# Substitutions in an antibody Fv against a small metal-binding protein

Target, a small metal-binding protein from Thermodesulfobacteriota (possibly one domain of it): MSRYFIDCRNHPSDTKCSVALAADTKEELLEAVVQHGTQCHGYQDTPEFREKIMREFKEGSPPIKV

Starting Fv: VH: QVQLQESGPGLVKPSETLSLTCTVSGGSVTDDYEEWGWIRQPPGKGLEWIGSILVGLMLHYNPSLKSRVTISVDTSKNQFSLKMNSMTAADTAVYYCARMGSLRSPSHDGHQVRAIDYWGQGTLVTVSS VL: QSALTQPPSVSGAPGQRVAISCTGSSANLNDGTYVHWYQQLPRTAPKLLIYGDSDRLSGVPDRFSGSQSGTSASLVITGLQPEDEADYFCQSSGDGGTVKVFGTGTKVTVL

Predicted complex (target, then binder):
């Protein structure tokens, strides 16, 4: 059973964000990422954003340190 | 190495629209997660951010200028542009295009930080009758 | 919003230490935001000097150092050299990172 994650520490940011998000499916993870990205990072919720950010998902769990 | 070059008119009449273009070389305006923007500096004064675009992902403008500013991208020419309506004498400034790139921060455990790492040389725009 | 506040000028003799303060509202500068510093030599474009509060860009001498705490940041130049005579601007991101805010600028004069 795979788990997927994305980690703000690996993406360029104007703010100090250490959030990492993980879920058992890419669909669950995407919904959480869209909410976090639009509310905390100024991303626009567009089909292009959703497609591009899903490509950044990694399999496994986020590391304690990057 | 990324290079940025502003082009456009140096003189604009009051109430007219300023149009500037930034040509990017050594990189692509569509590079993932690279932000491209415009900053201006009135002669002898400080820097003011006008707005920035991360193609397909973000578009933000300085709230004080938002009603008159449009930033757009022409991917086929590897350019991004600034349009500013209703120019006045107060808009006389050197206009810079810039890249807000990604830099790894050793002091913050290797986190990726966004900062303005490339600037164009600037173009003076004078607003005069 | 409002610009970050910097002293208009500081000066020092060669070899001395100067410090440039940068302060803002908590919305524009806080422990959750990065502060960057730009050097602008006369009649040239600014260039990045310090990013992420304290990291020097490659090629920047270690006599330049930056720090940030609370609503304040500081750029320190030790061993002041004639070529350090320039304008210096701090920059942060306000409104949760969606607005870029520059400081008012500081002219450094080498006596």
């Amino acid at each position: 059973m795979s788990r997927y994650f994305i980690d703000c520490r690996n993406h360029p940011s104007d703010t100090k964000c250490s959030v990492a998000l993980a879920a058992d499916t890419k669909e669950e993870l995407l919904e959480a990422v869209v909410q976090h990205g639009t509310q905390c990072h100024g991303y626009q919720d567009t089909p292009e954003f959703r497609e591009k950010i899903m490509r950044e998902f990694k399999e496994g769990s986020p590391p304690i340190k990057v | 190495q990324v290079q940025l070059q502003e082009s456009g008119p140096g003189l604009v009449k009051p109430s007219e629209t300023l149009s500037l273009t930034c040509t990017v070389s050594g990189g692509s305006v569509t590079d993932d997660y690279e932000e491209w923007g415009w900053i201006r500096q009135p002669p002898g004064k400080g820097l003011e951010w006008i707005g920035s675009i991360l193609v397909g992902l973000m578009l933000h403008y300085n709230p004080s200028l938002k009603s008159r500013v449009t930033i757009s991208v022409d991917t086929s020419k590897n350019q991004f542009s600034l349009k500013m309506n209703s120019m006045t004498a107060a808009d006389t400034a050197v206009y810079y295009c810039a890249r807000m790139g990604s830099l790894r921060s050793p002091s913050h455990d290797g986190h990726q930080v966004r900062a303005i790492d490339y600037w164009g040389q600037g173009t003076l725009v004078t607003v005069s009758s | 919003q409002s610009a970050l506040t910097q002293p208009p000028s500081v000066s020092g003799a060669p070899g001395q230490r100067v410090a440039i303060s940068c302060t803002g509202s908590s919305a524009n500068l806080n422990d959750g935001t990065y502060v960057h510093w730009y050097q602008q030599l006369p009649r040239t474009a600014p260039k990045l000097l310090i990013y992420g509060d304290s990291d020097r860009l490659s090629g920047v001498p270690d006599r330049f150092s930056g720090s940030q705490s609370g609503t304040s940041a500081s750029l320190v130049i030790t061993g002041l050299q004639p070529e350090d005579e320039a304008d210096y601007f701090c920059q942060s991101s306000g409104d949760g990172g969606t607005v870029k805010v520059f400081g008012t600028g500081t002219k450094v004069t080498v006596l």

The site comprises a loop from Arg9 to Ser18, carrying acidic Asp14 and basic Lys16, and a partly helical stretch from Cys40 to Glu56, with Val66 at the edge. Binder residues are marked HC (heavy chain) or LC (light chain) and numbered sequentially along each chain; unmarked residues are the target's. Every structure and binding outcome here is computed, not measured.

## Proline in place of HC Tyr33

HC Tyr33, in CDR-H1, rests against Pro12 and Glu56. Proline is predicted to be harmless, and the starting design remains the baseline. Only the Pro12 contact survives, suggesting that the Glu56 contact contributes little in this arrangement.

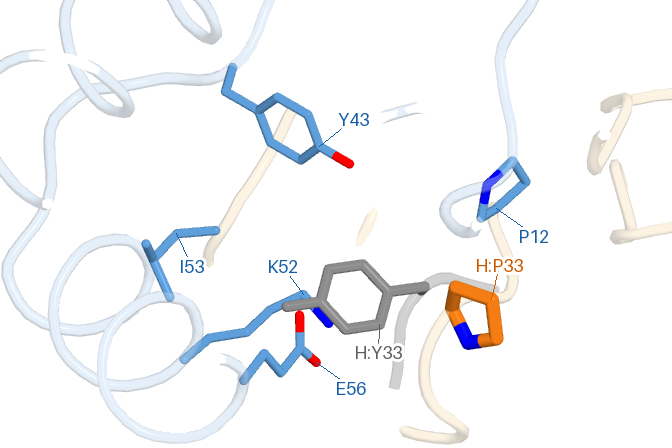
Proline (orange) in place of HC Tyr33 (gray), with target Pro12, Tyr43 and Glu56 in blue. Each close-up shows one of several predicted models, with close polar atoms joined by dashes; the text follows the consensus of the predictions, so the two can differ.

## Arginine in place of HC Met58

HC Met58, in CDR-H2, lies against Gly42 and Tyr43. The arginine candidate outperforms in silico and becomes the baseline.

Arginine keeps that packing while adding a salt bridge to Asp14 and a hydrogen bond to the His41 backbone. Its long stem and charged tip probably suit this mix of aromatic and acidic surface. Elsewhere, HC Tyr33 gains packing with Tyr43 and Lys52 and a hydrogen bond to Glu56, although the hydrogen bonds from HC Gly56 to Thr46 and LC Ser93 to Asp14 disappear.

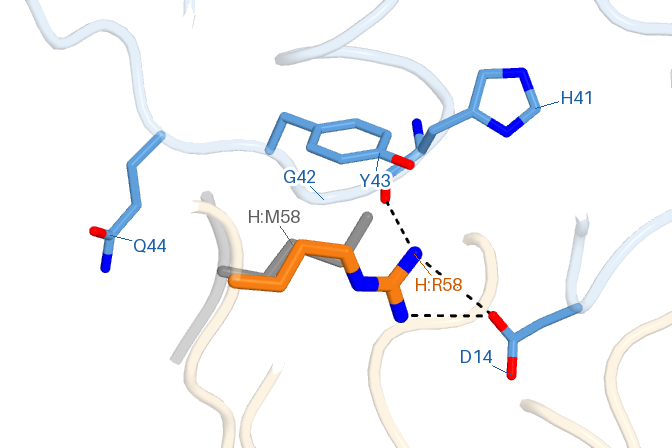
Arginine in place of HC Met58, with Asp14, His41, Gly42 and Tyr43.

## Isoleucine in place of LC Gly32

LC Gly32, in CDR-L1, hydrogen-bonds to Lys16, backbone to backbone. The predicted effect of isoleucine is neutral, so the baseline stands. That bond needs no side chain and persists, though the one from LC Asp31 to Lys16 is lost.

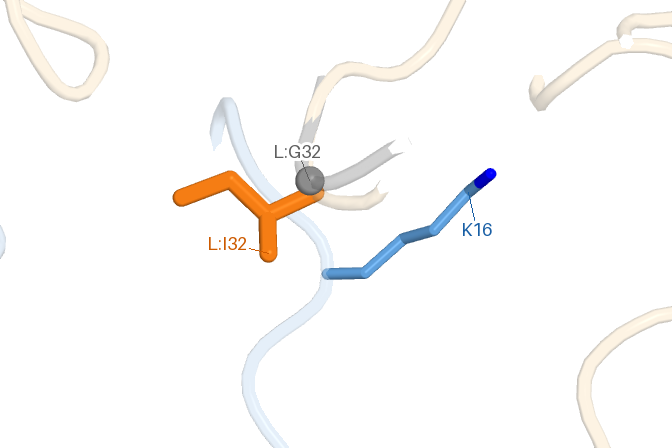
Isoleucine in place of LC Gly32, with Lys16.

## Tryptophan in place of both HC Leu54 and HC Gln112

HC Leu54, in CDR-H2, grazes Tyr43. HC Gln112, in CDR-H3, pairs its backbone with Arg9 and Ser13 and covers Asn10, His11 and Pro12. This candidate underperforms in silico and is dropped.

HC Trp54 gains packing against Pro12 and Tyr43, but HC Trp112 loses His11, and HC Tyr33 loses His11, Tyr43 and Lys52. The bulky rings may crowd out the tyrosine, though neither can be blamed individually.

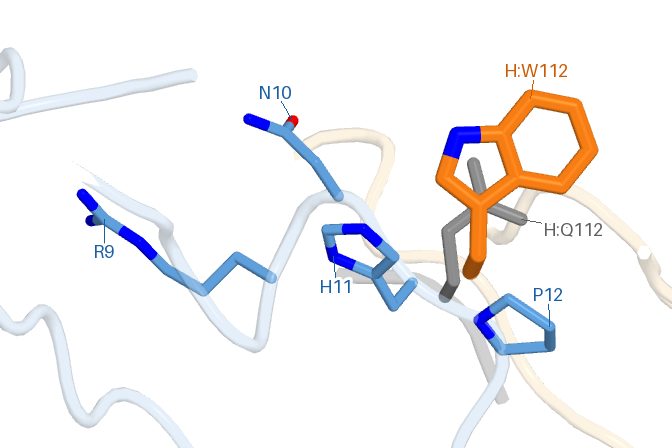
Tryptophan in place of HC Gln112, with Arg9 through Pro12.

## Serine in place of HC Arg114, glutamine in place of LC Asp53

HC Arg114, in CDR-H3, contacts Pro12, bonds to the Ser13 backbone and salt-bridges Asp14. LC Asp53, in CDR-L2, salt-bridges Lys16. Together the substitutions are predicted to be harmless, but are not retained. Both bridges vanish, while serine keeps the backbone bond and glutamine hydrogen-bonds to Lys16. Neither bridge seems essential.

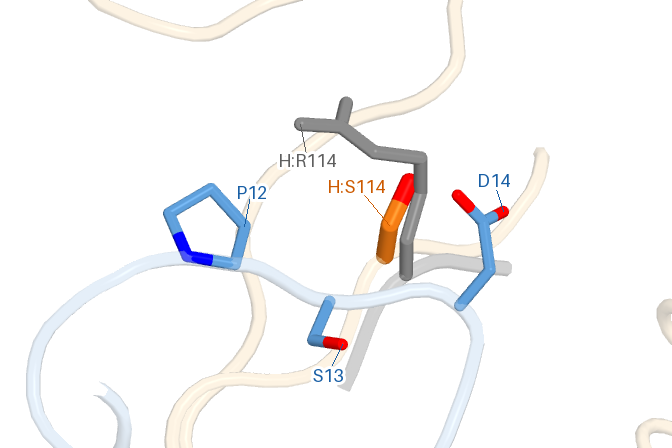
Serine in place of HC Arg114, with Pro12, Ser13 and Asp14.

## Tyrosine in place of HC Gly110, asparagine in place of LC Gly32

HC Gly110, in CDR-H3, skims Arg9 and Val66; LC Gly32 holds the Lys16 backbone. The candidate matches the baseline in silico and is set aside. Both positions keep their contacts, and new hydrogen bonds from HC Arg104 to Arg9 and Asn10 bring no evident benefit.

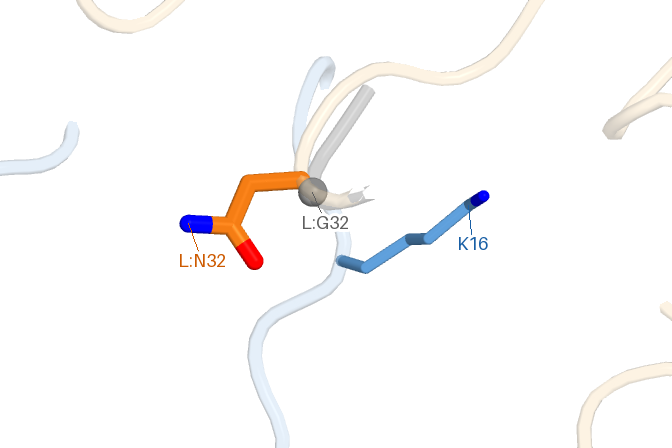
Asparagine in place of LC Gly32, with Lys16.

## Lysine in place of HC Arg114, arginine in place of LC Gly97

HC Arg114 spans Pro12 to Asp14, while LC Gly97, in CDR-L3, brushes Asp14 and Thr15. The predicted effect is neutral, leaving the baseline unchanged. Lysine lacks the salt bridge, LC Arg97 stays peripheral, and HC Gln112 loses contacts with Arg9 through His11. Lysine's retained packing and Ser13 bond may suffice.

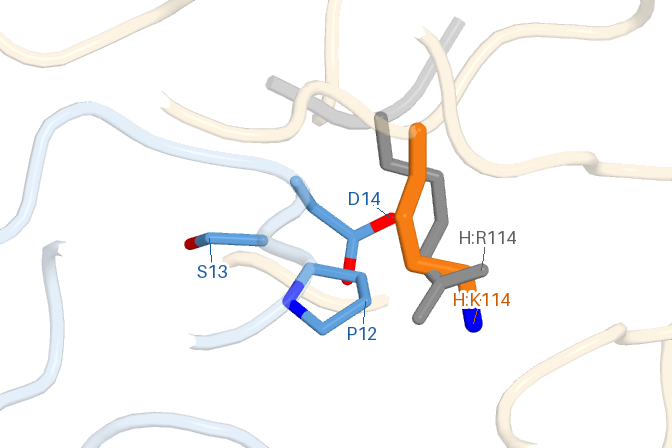
Lysine in place of HC Arg114, with Pro12, Ser13 and Asp14.

## Isoleucine in place of HC Glu34, leucine in place of HC Gln112

HC Glu34, in CDR-H1, has no lasting target contact; HC Gln112 runs along Arg9 to Ser13. The predicted effect is positive, and both substitutions join HC Arg58 in the baseline.

Leucine preserves glutamine's contacts, and isoleucine stays off the target. HC Arg104 gains hydrogen bonds to Arg9 and Asn10, and HC Arg114 to the Pro12 backbone. Leucine may better suit the nonpolar proline ring, or isoleucine may help indirectly; their contributions cannot be separated.

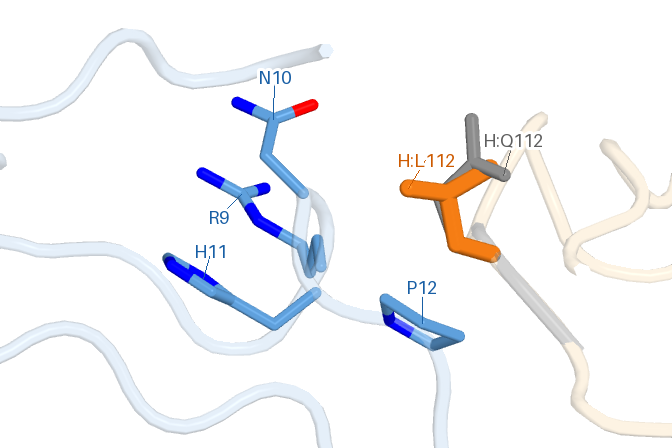
Leucine in place of HC Gln112, with Arg9 through Pro12.

## Glutamine in place of HC His111, asparagine in place of LC Gly96

HC His111, in CDR-H3, leans on Arg9 and Ser18; LC Gly96, in CDR-L3, scarcely reaches Thr15 and Cys40. With no predicted change, the baseline holds. Glutamine trades Ser18 packing for a hydrogen bond to the Cys17 backbone, perhaps an even exchange, and asparagine makes only glancing contacts.

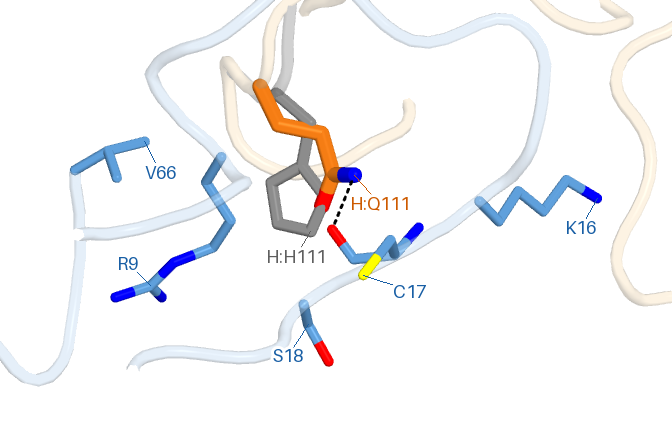
Glutamine in place of HC His111, with Arg9, Cys17 and Ser18.

## Serine in place of HC Asp109

HC Asp109, in CDR-H3, only brushes Val66. Serine is neutral in silico and is not kept. It is equally marginal, which probably explains the tolerance.

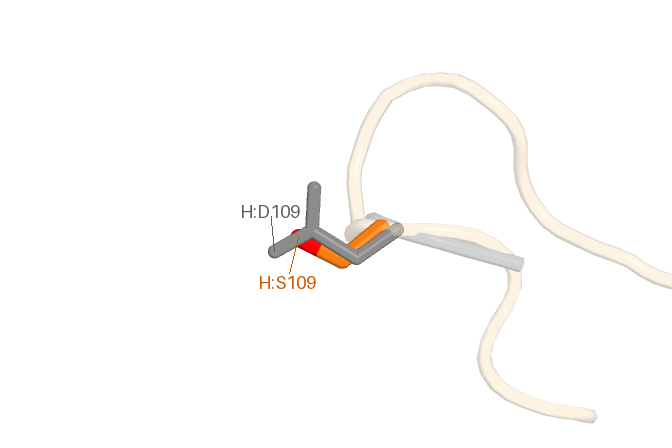
Serine in place of HC Asp109, with no target residue close enough to draw.

## Leucine in place of HC Tyr33

HC Tyr33 now sits among His11, Pro12, Tyr43, Lys52 and Glu56, hydrogen-bonding to the last. Leucine is predicted to be harmful, so tyrosine stays. The shorter side chain reaches only Pro12. Proline did the same without penalty, but in the starting design, where tyrosine was less engaged and presumably had less to lose.

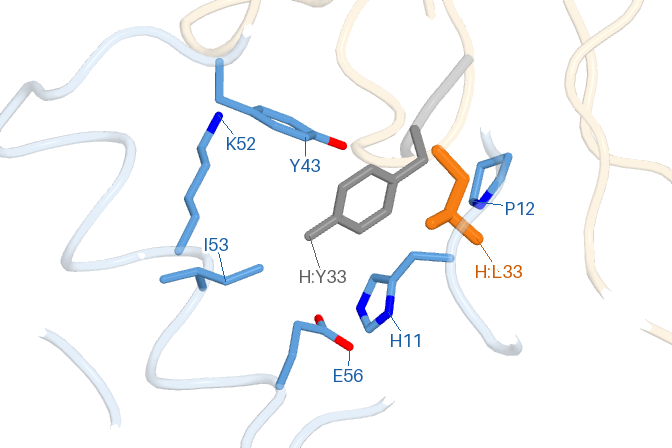
Leucine in place of HC Tyr33, with His11, Pro12, Tyr43, Lys52 and Glu56.

## Arginine in place of HC His108

HC His108, in CDR-H3, lies against Lys16. Arginine has a neutral predicted effect and is not adopted. It keeps the packing but brings like charges together, a cost that solvent exposure may soften.

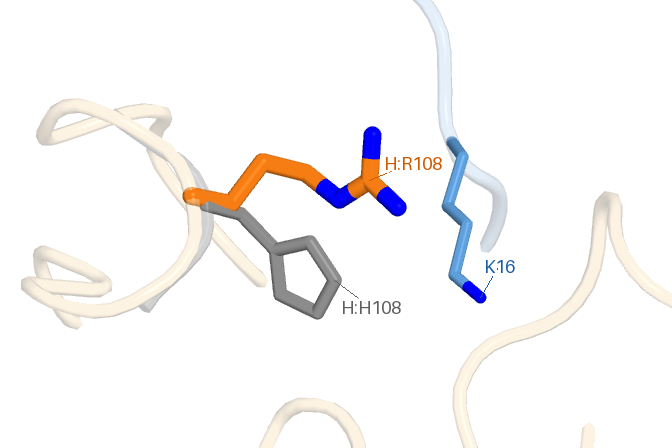
Arginine in place of HC His108, with Lys16.

## Leucine in place of HC Tyr33, histidine in place of HC Arg114

HC Tyr33 links the target's loop and helix; HC Arg114 grips Pro12 through Asp14. This candidate underperforms by a wide margin in silico and is discarded.

Leucine again touches only Pro12. Histidine keeps the Ser13 bond but loses the Asp14 bridge and Pro12 hydrogen bond. It appears to deepen leucine's penalty. Since serine and lysine shed the bridge harmlessly in earlier candidates, ring shape or the already weakened interface may be responsible.

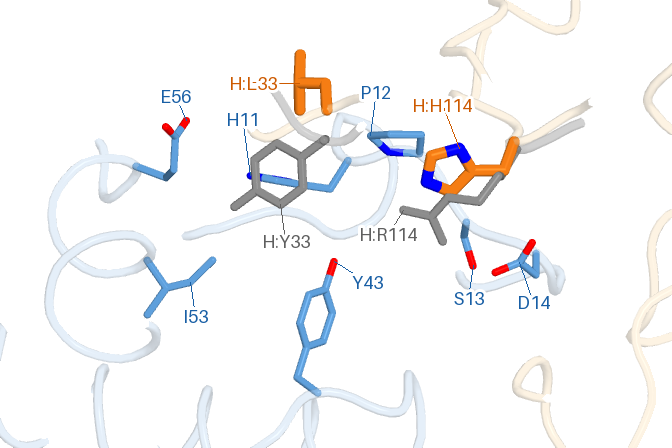
Histidine in place of HC Arg114 and leucine in place of HC Tyr33, with His11 through Asp14, Tyr43 and Glu56.

## Histidine in place of LC Lys100

LC Lys100, in CDR-L3, salt-bridges Asp14. Histidine is predicted to be harmless, and the baseline stays. Packing replaces the bridge, perhaps tolerably because HC Arg58 and HC Arg114 still balance that charge.

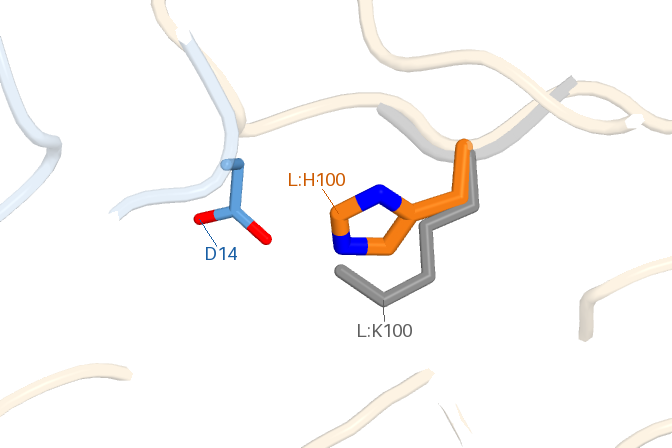
Histidine in place of LC Lys100, with Asp14.

## Glutamate in place of LC Asp53

LC Asp53 pairs with the charge of Lys16. Glutamate performs like the baseline in silico and is not carried forward. The longer acid keeps the bridge, and the loss of LC Gln68's hydrogen bond to Lys16 apparently costs little.

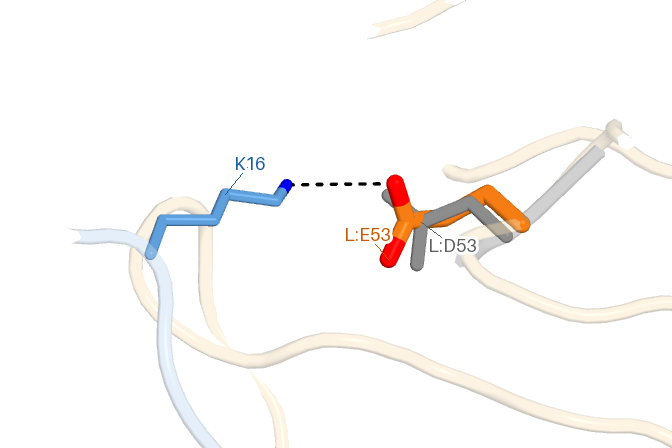
Glutamate in place of LC Asp53, with Lys16.

## Leucine in place of LC Gly96

LC Gly96 skirts Thr15 and Cys40. Leucine makes no predicted difference, so glycine remains. New packing against Cys40 may be too peripheral to matter.

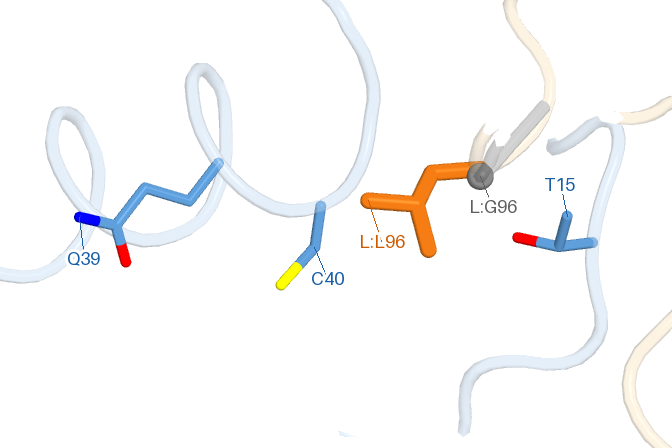
Leucine in place of LC Gly96, with Thr15, Gln39 and Cys40.

## Phenylalanine in place of HC Tyr33, glutamate in place of LC Ser93

HC Tyr33 packs broadly and hydrogen-bonds to Glu56; LC Ser93, in CDR-L3, touches Asp14. The predicted effect is negative, and neither substitution is kept.

Lacking the hydroxyl, phenylalanine loses the hydrogen bond; it also gives up Pro12 and Lys52 while reaching Ile53. Glutamate places negative charge beside Asp14. Either change, or both, could explain the decline.

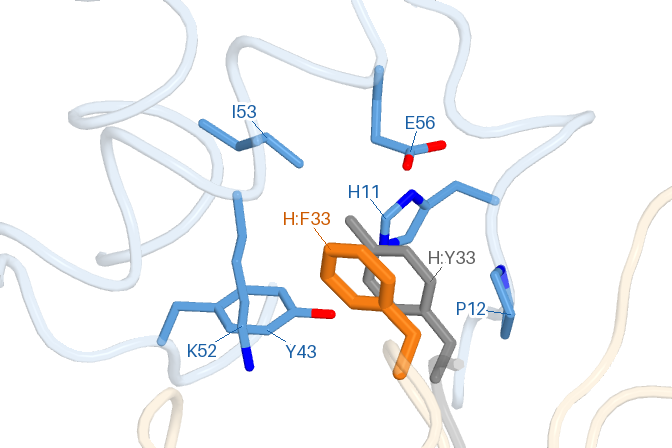
Phenylalanine in place of HC Tyr33, with His11, Tyr43, Ile53 and Glu56.

## Asparagine in place of HC Asp109

HC Asp109 sits at the rim near Val66. Asparagine is neutral in silico and is not retained. Contact remains faint, suggesting, as with serine, that this charge is dispensable.

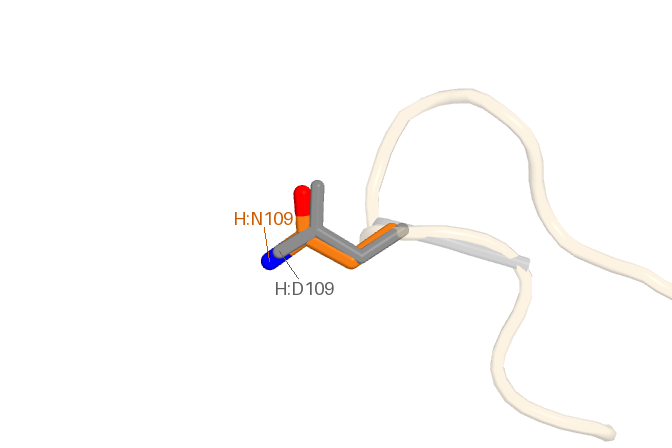
Asparagine in place of HC Asp109, with no target residue close enough to draw.

## The resulting design and what the target favors

The best design carries isoleucine in place of HC Glu34, arginine in place of HC Met58 and leucine in place of HC Gln112. It far outperforms the start in silico, with a confidently predicted interface.

Final Fv: VH: QVQLQESGPGLVKPSETLSLTCTVSGGSVTDDYIEWGWIRQPPGKGLEWIGSILVGLRLHYNPSLKSRVTISVDTSKNQFSLKMNSMTAADTAVYYCARMGSLRSPSHDGHLVRAIDYWGQGTLVTVSS VL: QSALTQPPSVSGAPGQRVAISCTGSSANLNDGTYVHWYQQLPRTAPKLLIYGDSDRLSGVPDRFSGSQSGTSASLVITGLQPEDEADYFCQSSGDGGTVKVFGTGTKVTVL

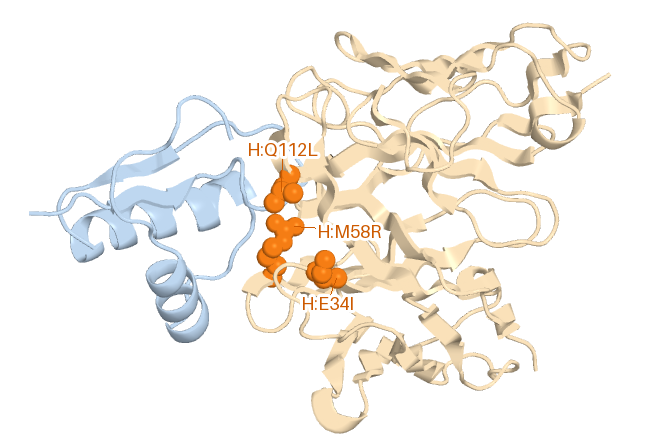
The final complex, with the target pale blue, the binder pale orange and substituted side chains as orange spheres.

The predictions favor tyrosine at HC 33, reaching from His11 and Pro12 to Glu56, and arginine at HC 58, joining Tyr43 packing to an Asp14 salt bridge. They also favor nonpolar leucine at HC 112 together with isoleucine at HC 34. Backbone bonds from HC 112 and HC 114 to Ser13 persist throughout, as does the nonpolar packing of HC Leu57, never varied, against Tyr43 and Phe49.

Polar LC residues surround Lys16, but their tested substitutions, like those at the rim, make little predicted difference. The models argue against shrinking HC Tyr33 once it is fully engaged, especially alongside histidine at HC 114. Less certainly, because these were paired substitutions, they disfavor bulky rings at HC 54 and HC 112 and an acid beside Asp14.